Designing a minibinder against BadR

The target is the transcriptional activatory protein BadR, from Alphaproteobacteria.

Target sequence: MPVHSSLAANSAKHKEDTKKSVDKMALRVWIRMFACTQLVEKRVRKLLRKKYNTTLPRFDVLAQLDSSNGTLSMGDLSQRLMVTTGNVTGLIDLMEQEGLVERHPHPTDRRSTLVQMTALGEQLCSTAMPAHQEWIQEMLKGMAEDELSQLHQLLGKTKAAIAAREDQWEQKRTRAE

Starting binder sequence: NKELEEMGYSPATIEMIEELEEVVENLEEDIEEIGDPGDDQSIYNQMRIKAAEAMIRALLASR

The two are predicted to dock like this:
Amino acid sequence: MPVHSSLAANSAKHKEDTKKSVDKMALRVWIRMFACTQLVEKRVRKLLRKKYNTTLPRFDVLAQLDSSNGTLSMGDLSQRLMVTTGNVTGLIDLMEQEGLVERHPHPTDRRSTLVQMTALGEQLCSTAMPAHQEWIQEMLKGMAEDELSQLHQLLGKTKAAIAAREDQWEQKRTRAE
Amino acid sequence: NKELEEMGYSPATIEMIEELEEVVENLEEDIEEIGDPGDDQSIYNQMRIKAAEAMIRALLASR
């Protein structure tokens, strides 16, 4: 019967397509996460420019400093922002010229430089951070509350899984010393 | 994209490329709007474009 032969062929193709889809699912998830991040950043950078005359990289520095009581080393900033130290230096130069941050020698490690928010940086951060939270809420308002909860839980599992792989690689390198 | 289908790319691969192309287009629009290629936002956007284009190249090569 041609329907049965067609169903058997479709079943074999479906199994292979399903296997290929599962094999690529991690990559599809990563690319979707990347795309979602870029859509959020697109709106945020436009609003930061329009309402606060600032940029996303400057805002990210202020947010990292705020989460750390206003001060971080250059190395910690570079690590948190996932950029090279040279890139952070140039950005901090500009922000210092604008009066948003100051650099200070580290009190106990002469090789380290501390970056601290000024009063102006704190004021910009204190107004832009609540606005940023409102912008995120508005961008995601089309999602139901349970959908946001499920996504948050899955992203938490994703974060933990990535961290566990990092720990395993570190343990293997240490034992192989 | 009909061209990618004719070249034999799977629907999943086409979906990923199209999402990345939209990212590139949005980042390029911002760069043109800013106008100054030395602006820290333009430099940030160029880094993201390079990342997205590298992913597109990898997807196109995997056929």
């Amino acid at each position: 019967m041609p329907v049965h032969s067609s169903l058997a062929a479709n079943s074999a193709k479906h199994k292979e397509d399903t296997k290929k889809s599962v094999d690529k699912m991690a990559l599809r998830v990563w690319i979707r996460m990347f795309a979602c991040t870029q859509l959020v950043e697109k709106r945020v950078r436009k609003l930061l420019r329009k309402k606060y005359n600032t940029t996303l990289p400057r805002f990210d520095v202020l947010a990292q400093l705020d989460s750390s009581n206003g001060t971080l080393s250059m190395g910690d900033l570079s690590q948190r922002l996932m950029v090279t130290t040279g890139n952070v230096t140039g950005l901090i130069d500009l922000m210092e010229q604008e009066g948003l941050v100051e650099r200070h020698p580290h009190p106990t490690d002469r090789r380290s430089t501390l970056v601290q928010m000024t009063a102006l940086g704190e004021q910009l951060c204190s107004t832009a951070m609540p606005a940023h939270q409102e912008w995120i809420q508005e961008m995601l308002k089309g999602m139901a509350e349970d959908e946001l909860s499920q996504l948050h839980q899955l992203l938490g599992k994703t974060k933990a899984a990535i961290a566990a792989r990092e720990d395993q690689w570190e343990q293997k390198r240490t034992r192989a010393e | 994209n009909k061209e990618l289908e004719e070249m034999g790319y799977s629907p999943a691969t086409i979906e990923m490329i199209e999402e990345l192309e939209e990212v590139v287009e949005n980042l390029e629009e911002d760069i043109e709007e800013i106008g100054d290629p030395g602006d820290d936002q333009s430099i940030y956007n160029q880094m993201r474009i390079k990342a997205a284009e590298a992913m597109i190249r990898a997807l196109l090569a995997s056929r």

All structures and binding outcomes here are computational predictions, and none comes from an assay.

Round 1 mutates M to R at position 55, in binder helix 3, where the methionine rests against target F34. In summary, M55R is a predicted setback, and the starting sequence remains the working design. The arginine loses that contact and only grazes target L27 and I31. A charged side chain probably suits this nonpolar patch less well than methionine does.

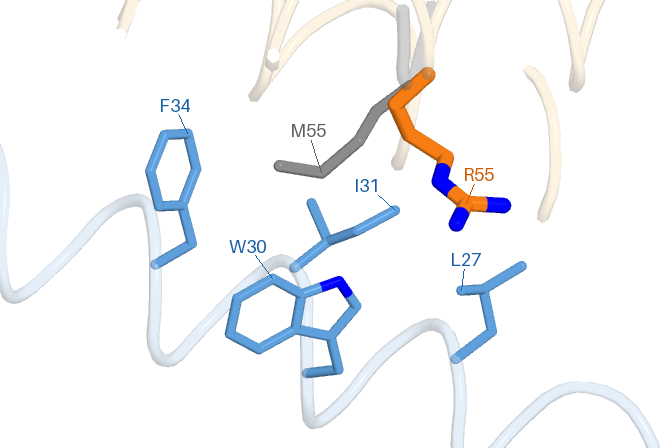
M55R near target L27, W30, I31 and F34, with the old side chain gray, the new one orange and target residues blue. Each close-up shows one of several predicted models, with close polar atoms joined by dashes; the text counts only contacts that most of the models share.

Round 2 mutates L to E at position 27, in binder helix 2, where the leucine lightly brushes target Q38. The L27E variant shows poorer predicted binding and is dropped. The glutamate also just brushes Q38. Elsewhere, binder R48 gains a salt bridge to target E41 and binder A51 meets target F34, while binder E33 loses its bridge to target K46. These mixed shifts do not clearly explain the result.

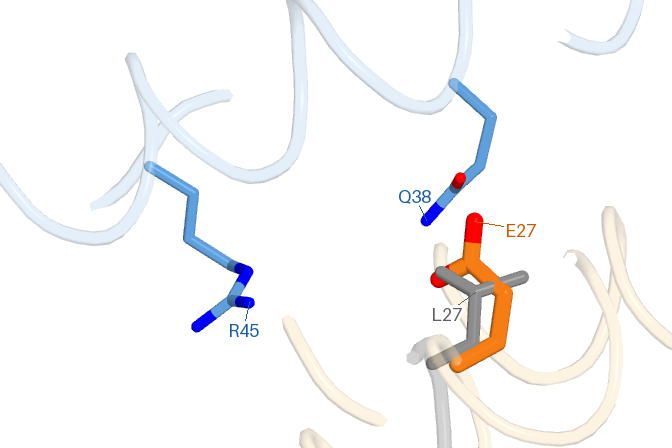
L27E near target Q38 and R45.

Round 3 combines L to V at position 20, N to V at 26 and D to N at 40. Binder L20 lies against target I31 and F34, and binder N26 hydrogen-bonds to target K42. Binder D40, in helix 3, forms a salt bridge with target R58, hydrogen-bonds to target T55 and touches target L91. The variant is predicted to bind far more loosely than the working design and is discarded. It has no reliable placement on the target. Lost nonpolar bulk, hydrogen bonding or charge could each be responsible.

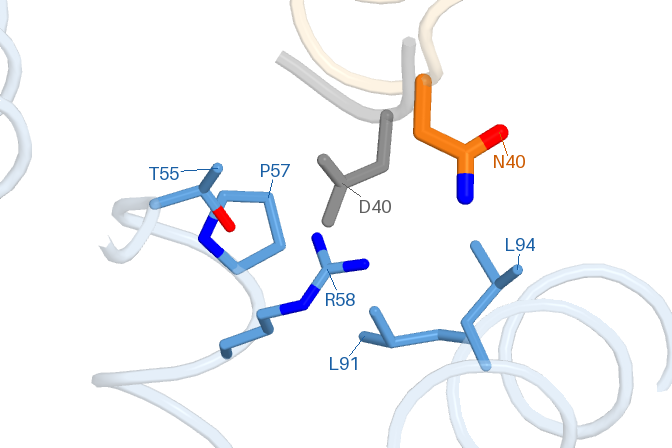
D40N among target T55, P57, R58 and L91.

Round 4 mutates only the binder aspartate that pairs with target R58: D to Q at position 40. Next to the working design, D40Q is predicted to bind far worse, so the aspartate stays. No dependable bound structure emerges. Glutamine can still hydrogen-bond but is longer and neutral, which suggests that this site needs negative charge, a short reach, or both.

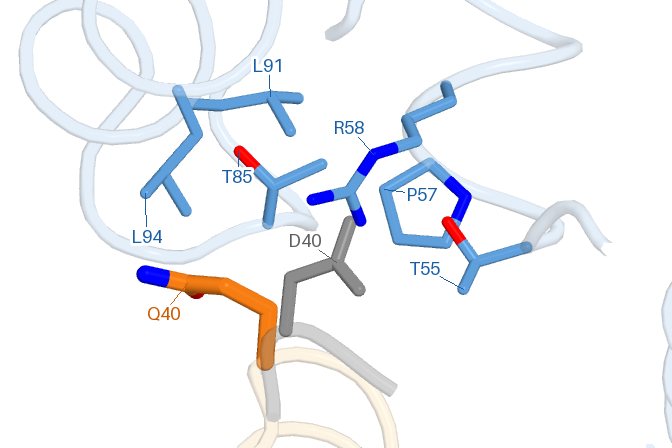
D40Q among target T55, P57, R58 and L91.

Round 5 combines N to S at position 26, I to T at 34 and D to I at 40. Binder N26 contacts target K42, binder I34 grazes target R49, and binder D40 engages target T55 and R58. The prediction amounts to a large setback, and none of these mutations is kept. The binder's placement is uncertain. Losing the aspartate again is a plausible cause, though the other mutations may contribute.

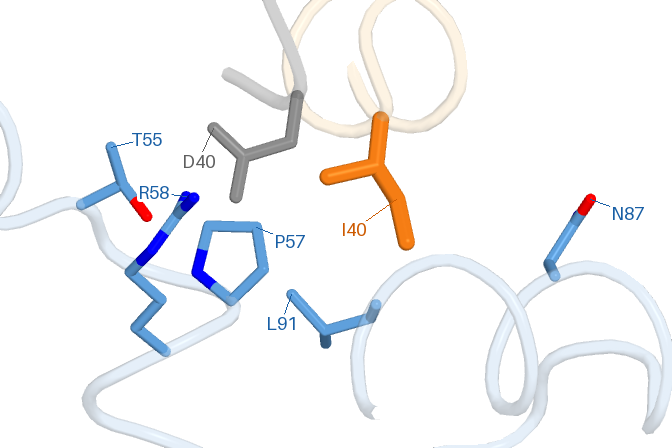
D40I among target T55, P57, R58 and L91.

Round 6 changes helix 2 with A to I at position 12, T to E at 13 and L to F at 27. The original residues only skim target R28, K24 and Q38, respectively. The variant shows much poorer predicted binding and is set aside. With no trustworthy complex to inspect, the cause stays open, but lightly contacting positions are evidently not always free to change.

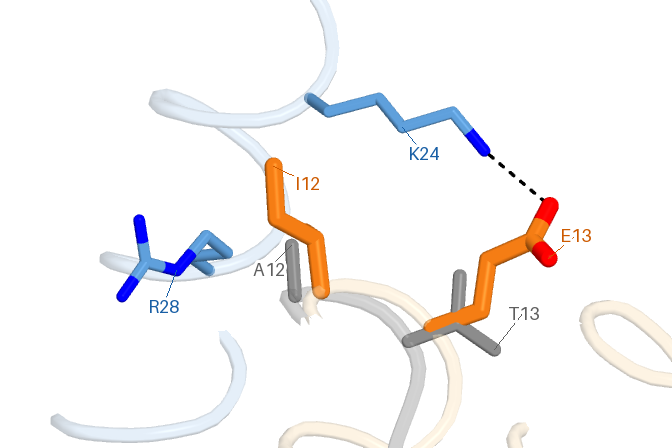
A12I and T13E near target K24 and R28.

Round 7 mutates R to T at position 48, in helix 3, where the arginine lies against target Q38. The binder is expected to hold far more tightly, and R48T enters the working design. The threonine sits against target F34, and binder I34 now rests on target R49. A small side chain with a methyl group probably fits beside the aromatic ring better than a long, charged one. Removing a positive charge may also help against a surface so rich in arginine and lysine.

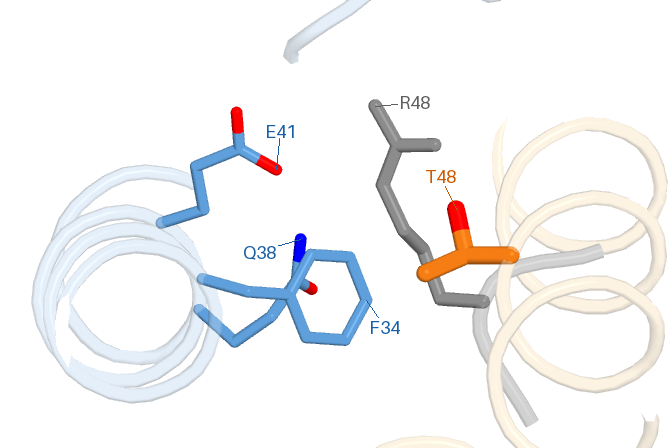
R48T near target F34, Q38 and E41.

Round 8 mutates S to G at position 62, a helix 3 residue with no lasting target contact. Next to the working design, S62G is predicted to bind about equally well, and it is not adopted. Glycine makes no lasting contact either, so this position probably matters little to the interface.

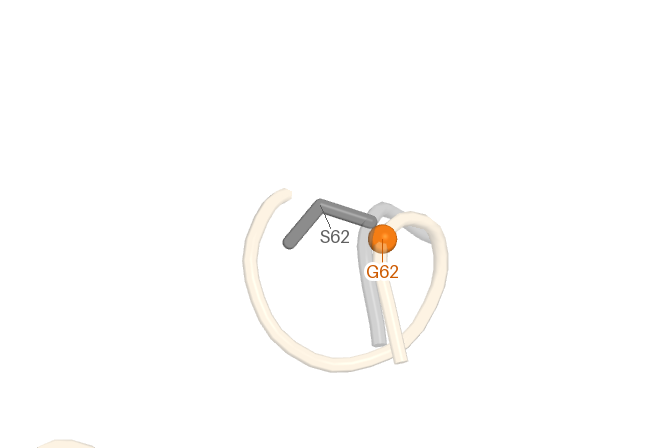
S62G, with no target residue close enough to draw.

Round 9 mutates E to Q at position 21, in helix 2, where the glutamate has no regular partner on the target. In summary, E21Q is a predicted setback, and the glutamate stays. Glutamine also finds no partner, so contacts do not explain the loss. Weaker long-range attraction to the positively charged site is one possibility.

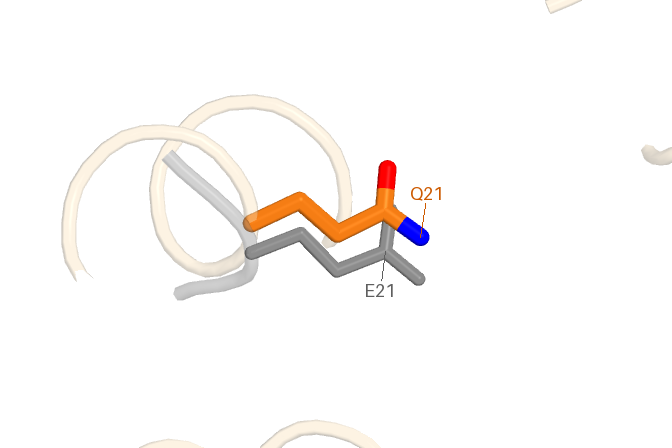
E21Q, with no target residue close enough to draw.

Round 10 combines E to D at position 19, D to E at 30 and R to N at 63. In helix 2, binder E19 forms a salt bridge with target R32, and binder D30 pairs with target R45 and K46. The binder's terminal R63 grazes target K24. The variant shows essentially unchanged predicted binding and is not carried forward. Binder D19 keeps the R32 bridge and touches target A35, binder E30 keeps R45 but loses K46, and binder N63 has no persistent contact. The acidic positions seem to tolerate a change in length when their charge is preserved.

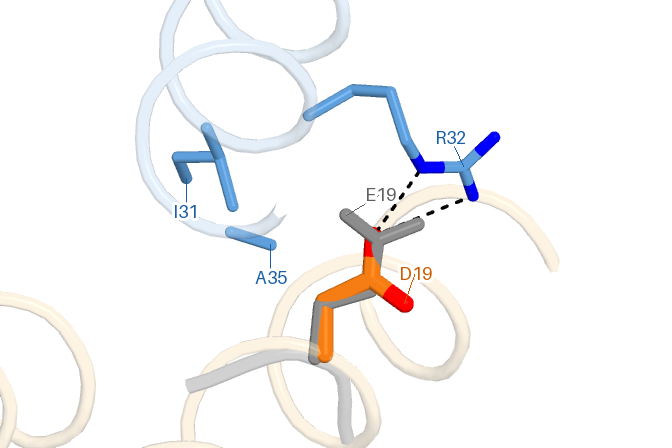
E19D near target I31, R32 and A35.

Round 11 combines V to W at position 23, E to S at 33 and R to P at 63. Binder V23 nestles against target F34, A35 and Q38, binder E33 pairs with target K46, and binder R63 skims target K24. Predicted binding is far looser than for the working design, which stands. The variant cannot be placed with confidence. Tryptophan may be too large for the valine's space, and serine cannot form a salt bridge, but neither effect is isolated.

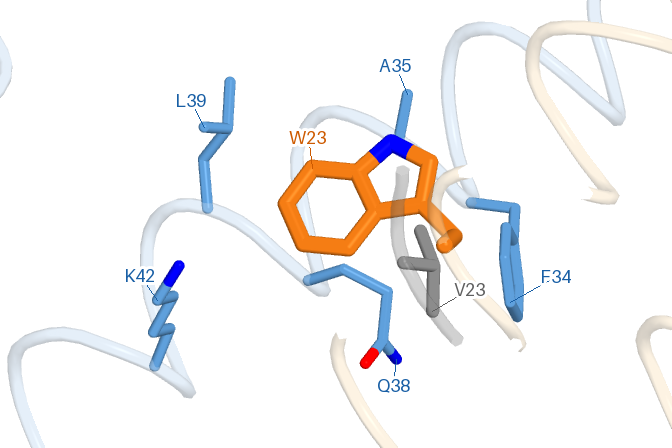
V23W among target F34, A35, Q38, L39 and K42.

Round 12 combines E to D at position 19, Q to F at 41 and L to Y at 59. Binder E19 pairs with target R32, and binder L59 brushes target L27. Binder Q41, in helix 3, lies against target R45 and T55 and hydrogen-bonds to the backbone of target L56. Next to the working design, the variant is predicted to bind far worse and is rejected. Its bound arrangement is unresolved. Since E19D is tolerated in round 10, suspicion falls on the new aromatic residues.

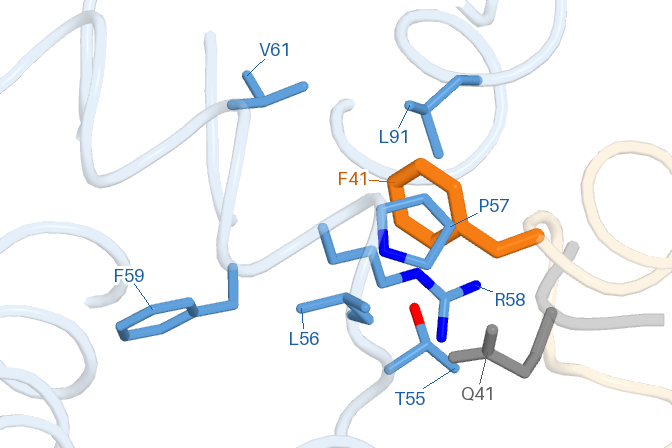
Q41F, laid onto the earlier design's pose, near target T55, L56, P57 and R58.

Round 13 mutates Q to I at position 41 alone, where the glutamine reaches the backbone of target L56. The predicted result is a large setback, and glutamine is retained. No convincing complex is obtained. Neither isoleucine nor phenylalanine has a side chain that can hydrogen-bond to that backbone, so the polar amide is probably important.

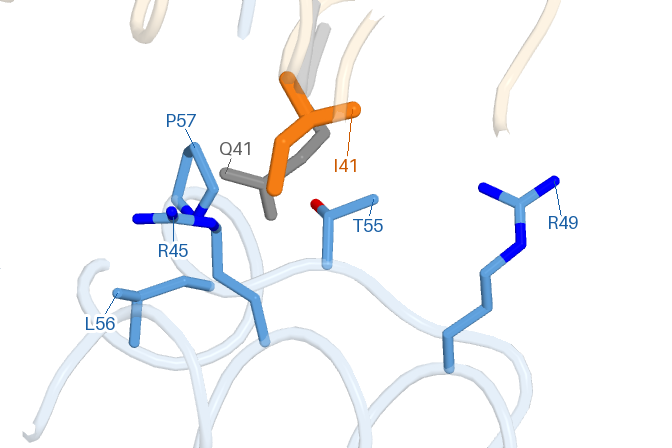
Q41I near target R45, T55, L56 and P57.

Round 14 mutates A to E at position 12, where the alanine lightly touches target K24 and R28. The A12E variant shows about the same predicted binding, so alanine stays. The glutamate leans on target R28 without forming a salt bridge, which may be why the added charge brings no clear benefit.

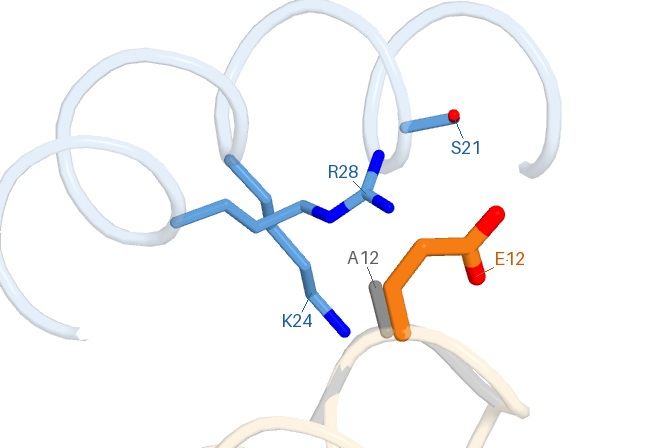
A12E near target S21, K24 and R28.

Round 15 combines E to V at position 15, L to F at 20 and N to S at 45. Binder E15 forms salt bridges with target R28 and R32, binder L20 lies on target I31 and F34, and binder N45 grazes target R45. The variant is expected to bind far more loosely and is dropped. Its position on the target is too uncertain to read contacts from. Lost charge pairing at 15 and crowding at 20 are both plausible causes.

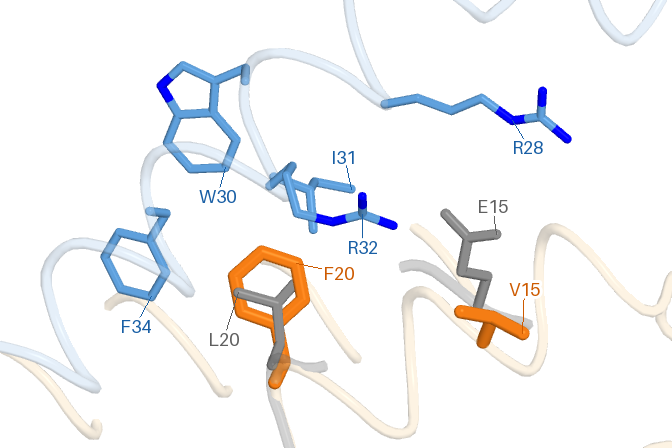
L20F and E15V near target R28, I31, R32 and F34.

Round 16 changes helix 3 with Y to R at position 44, K to E at 50 and A to K at 51. Binder Y44 rests on target P57, while binder K50 and A51 have no lasting target contact. Next to the working design, this variant is predicted to bind better, and all three mutations are carried forward. Binder R44 forms salt bridges with target E41 and D60 and lies along target L56 and P57. Binder D40 also gains contact with P57, while binder E50 and K51 find no steady partner. Arginine reaching an acidic spot is the likeliest explanation, although it is not tested alone.

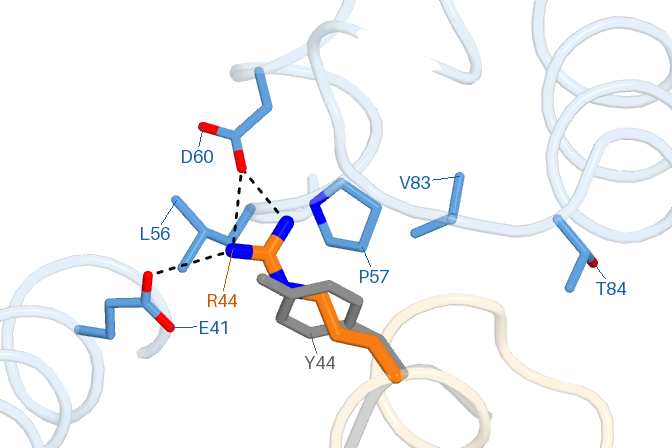
Y44R among target E41, L56, P57 and D60.

Round 17 combines A to E at position 12, M to A at 47 and S to G at 62. Binder A12 now sits against target K24 and R28, binder M47 skims target N87, and binder S62 has no regular contact. In summary, the prediction is a neutral change, and the working design stands. Binder E12 touches only target R28, binder A47 and G62 make no stable contact, and binder N26 gains a backbone hydrogen bond with target R45. These peripheral changes probably leave the main interface intact.

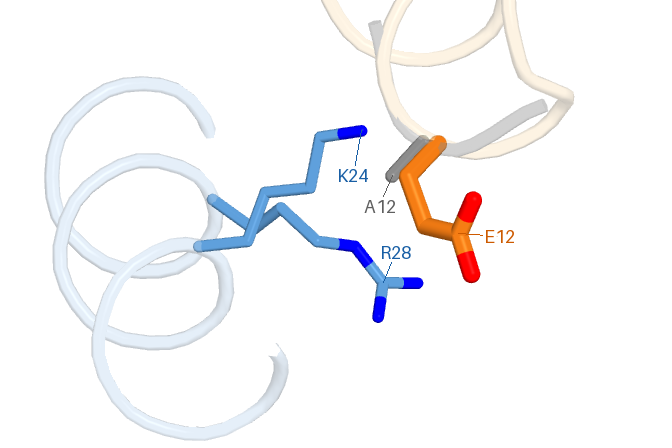
A12E beside target K24 and R28.

The best design overall carries R48T, Y44R, K50E and A51K. It is predicted to bind far better than the start, and its interface is modelled with confidence.

Final binder sequence: NKELEEMGYSPATIEMIEELEEVVENLEEDIEEIGDPGDDQSIRNQMTIEKAEAMIRALLASR

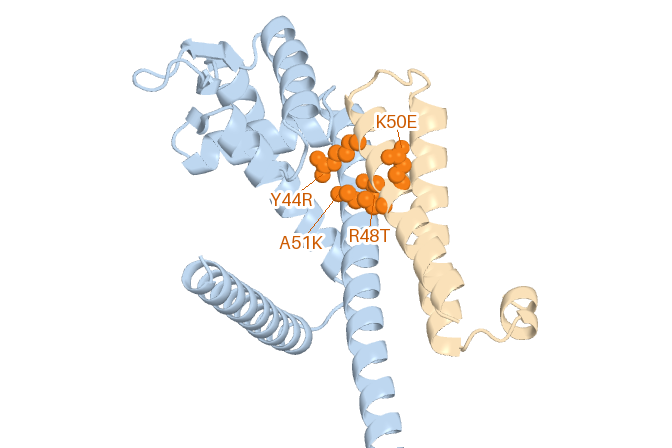
The whole final complex, with the target pale blue, the binder pale orange and side chains that differ from the start as orange spheres.

Against BadR, the predictions favor a nonpolar center flanked by matched charges. Binder M16, L20, V23, T48, A52 and M55 cover the target patch around L27, I31, F34 and A35, using small or medium, largely nonpolar side chains. Acidic residues at binder positions 15, 19, 30, 33 and 39 meet target R28, R32, R45, K46 and R49, while binder N26 hydrogen-bonds to target K42. In helix 3, the predictions favor aspartate at 40 for target T55 and R58, glutamine at 41 for the backbone of target L56, and probably arginine at 44 for target E41 and D60.

The predictions argue against replacing binder D40 or Q41, placing arginine at 48 or 55, neutralizing binder E21, or putting glutamate at 27. Large aromatic residues at 20 and 23 also look risky, though that evidence comes only from combined mutations.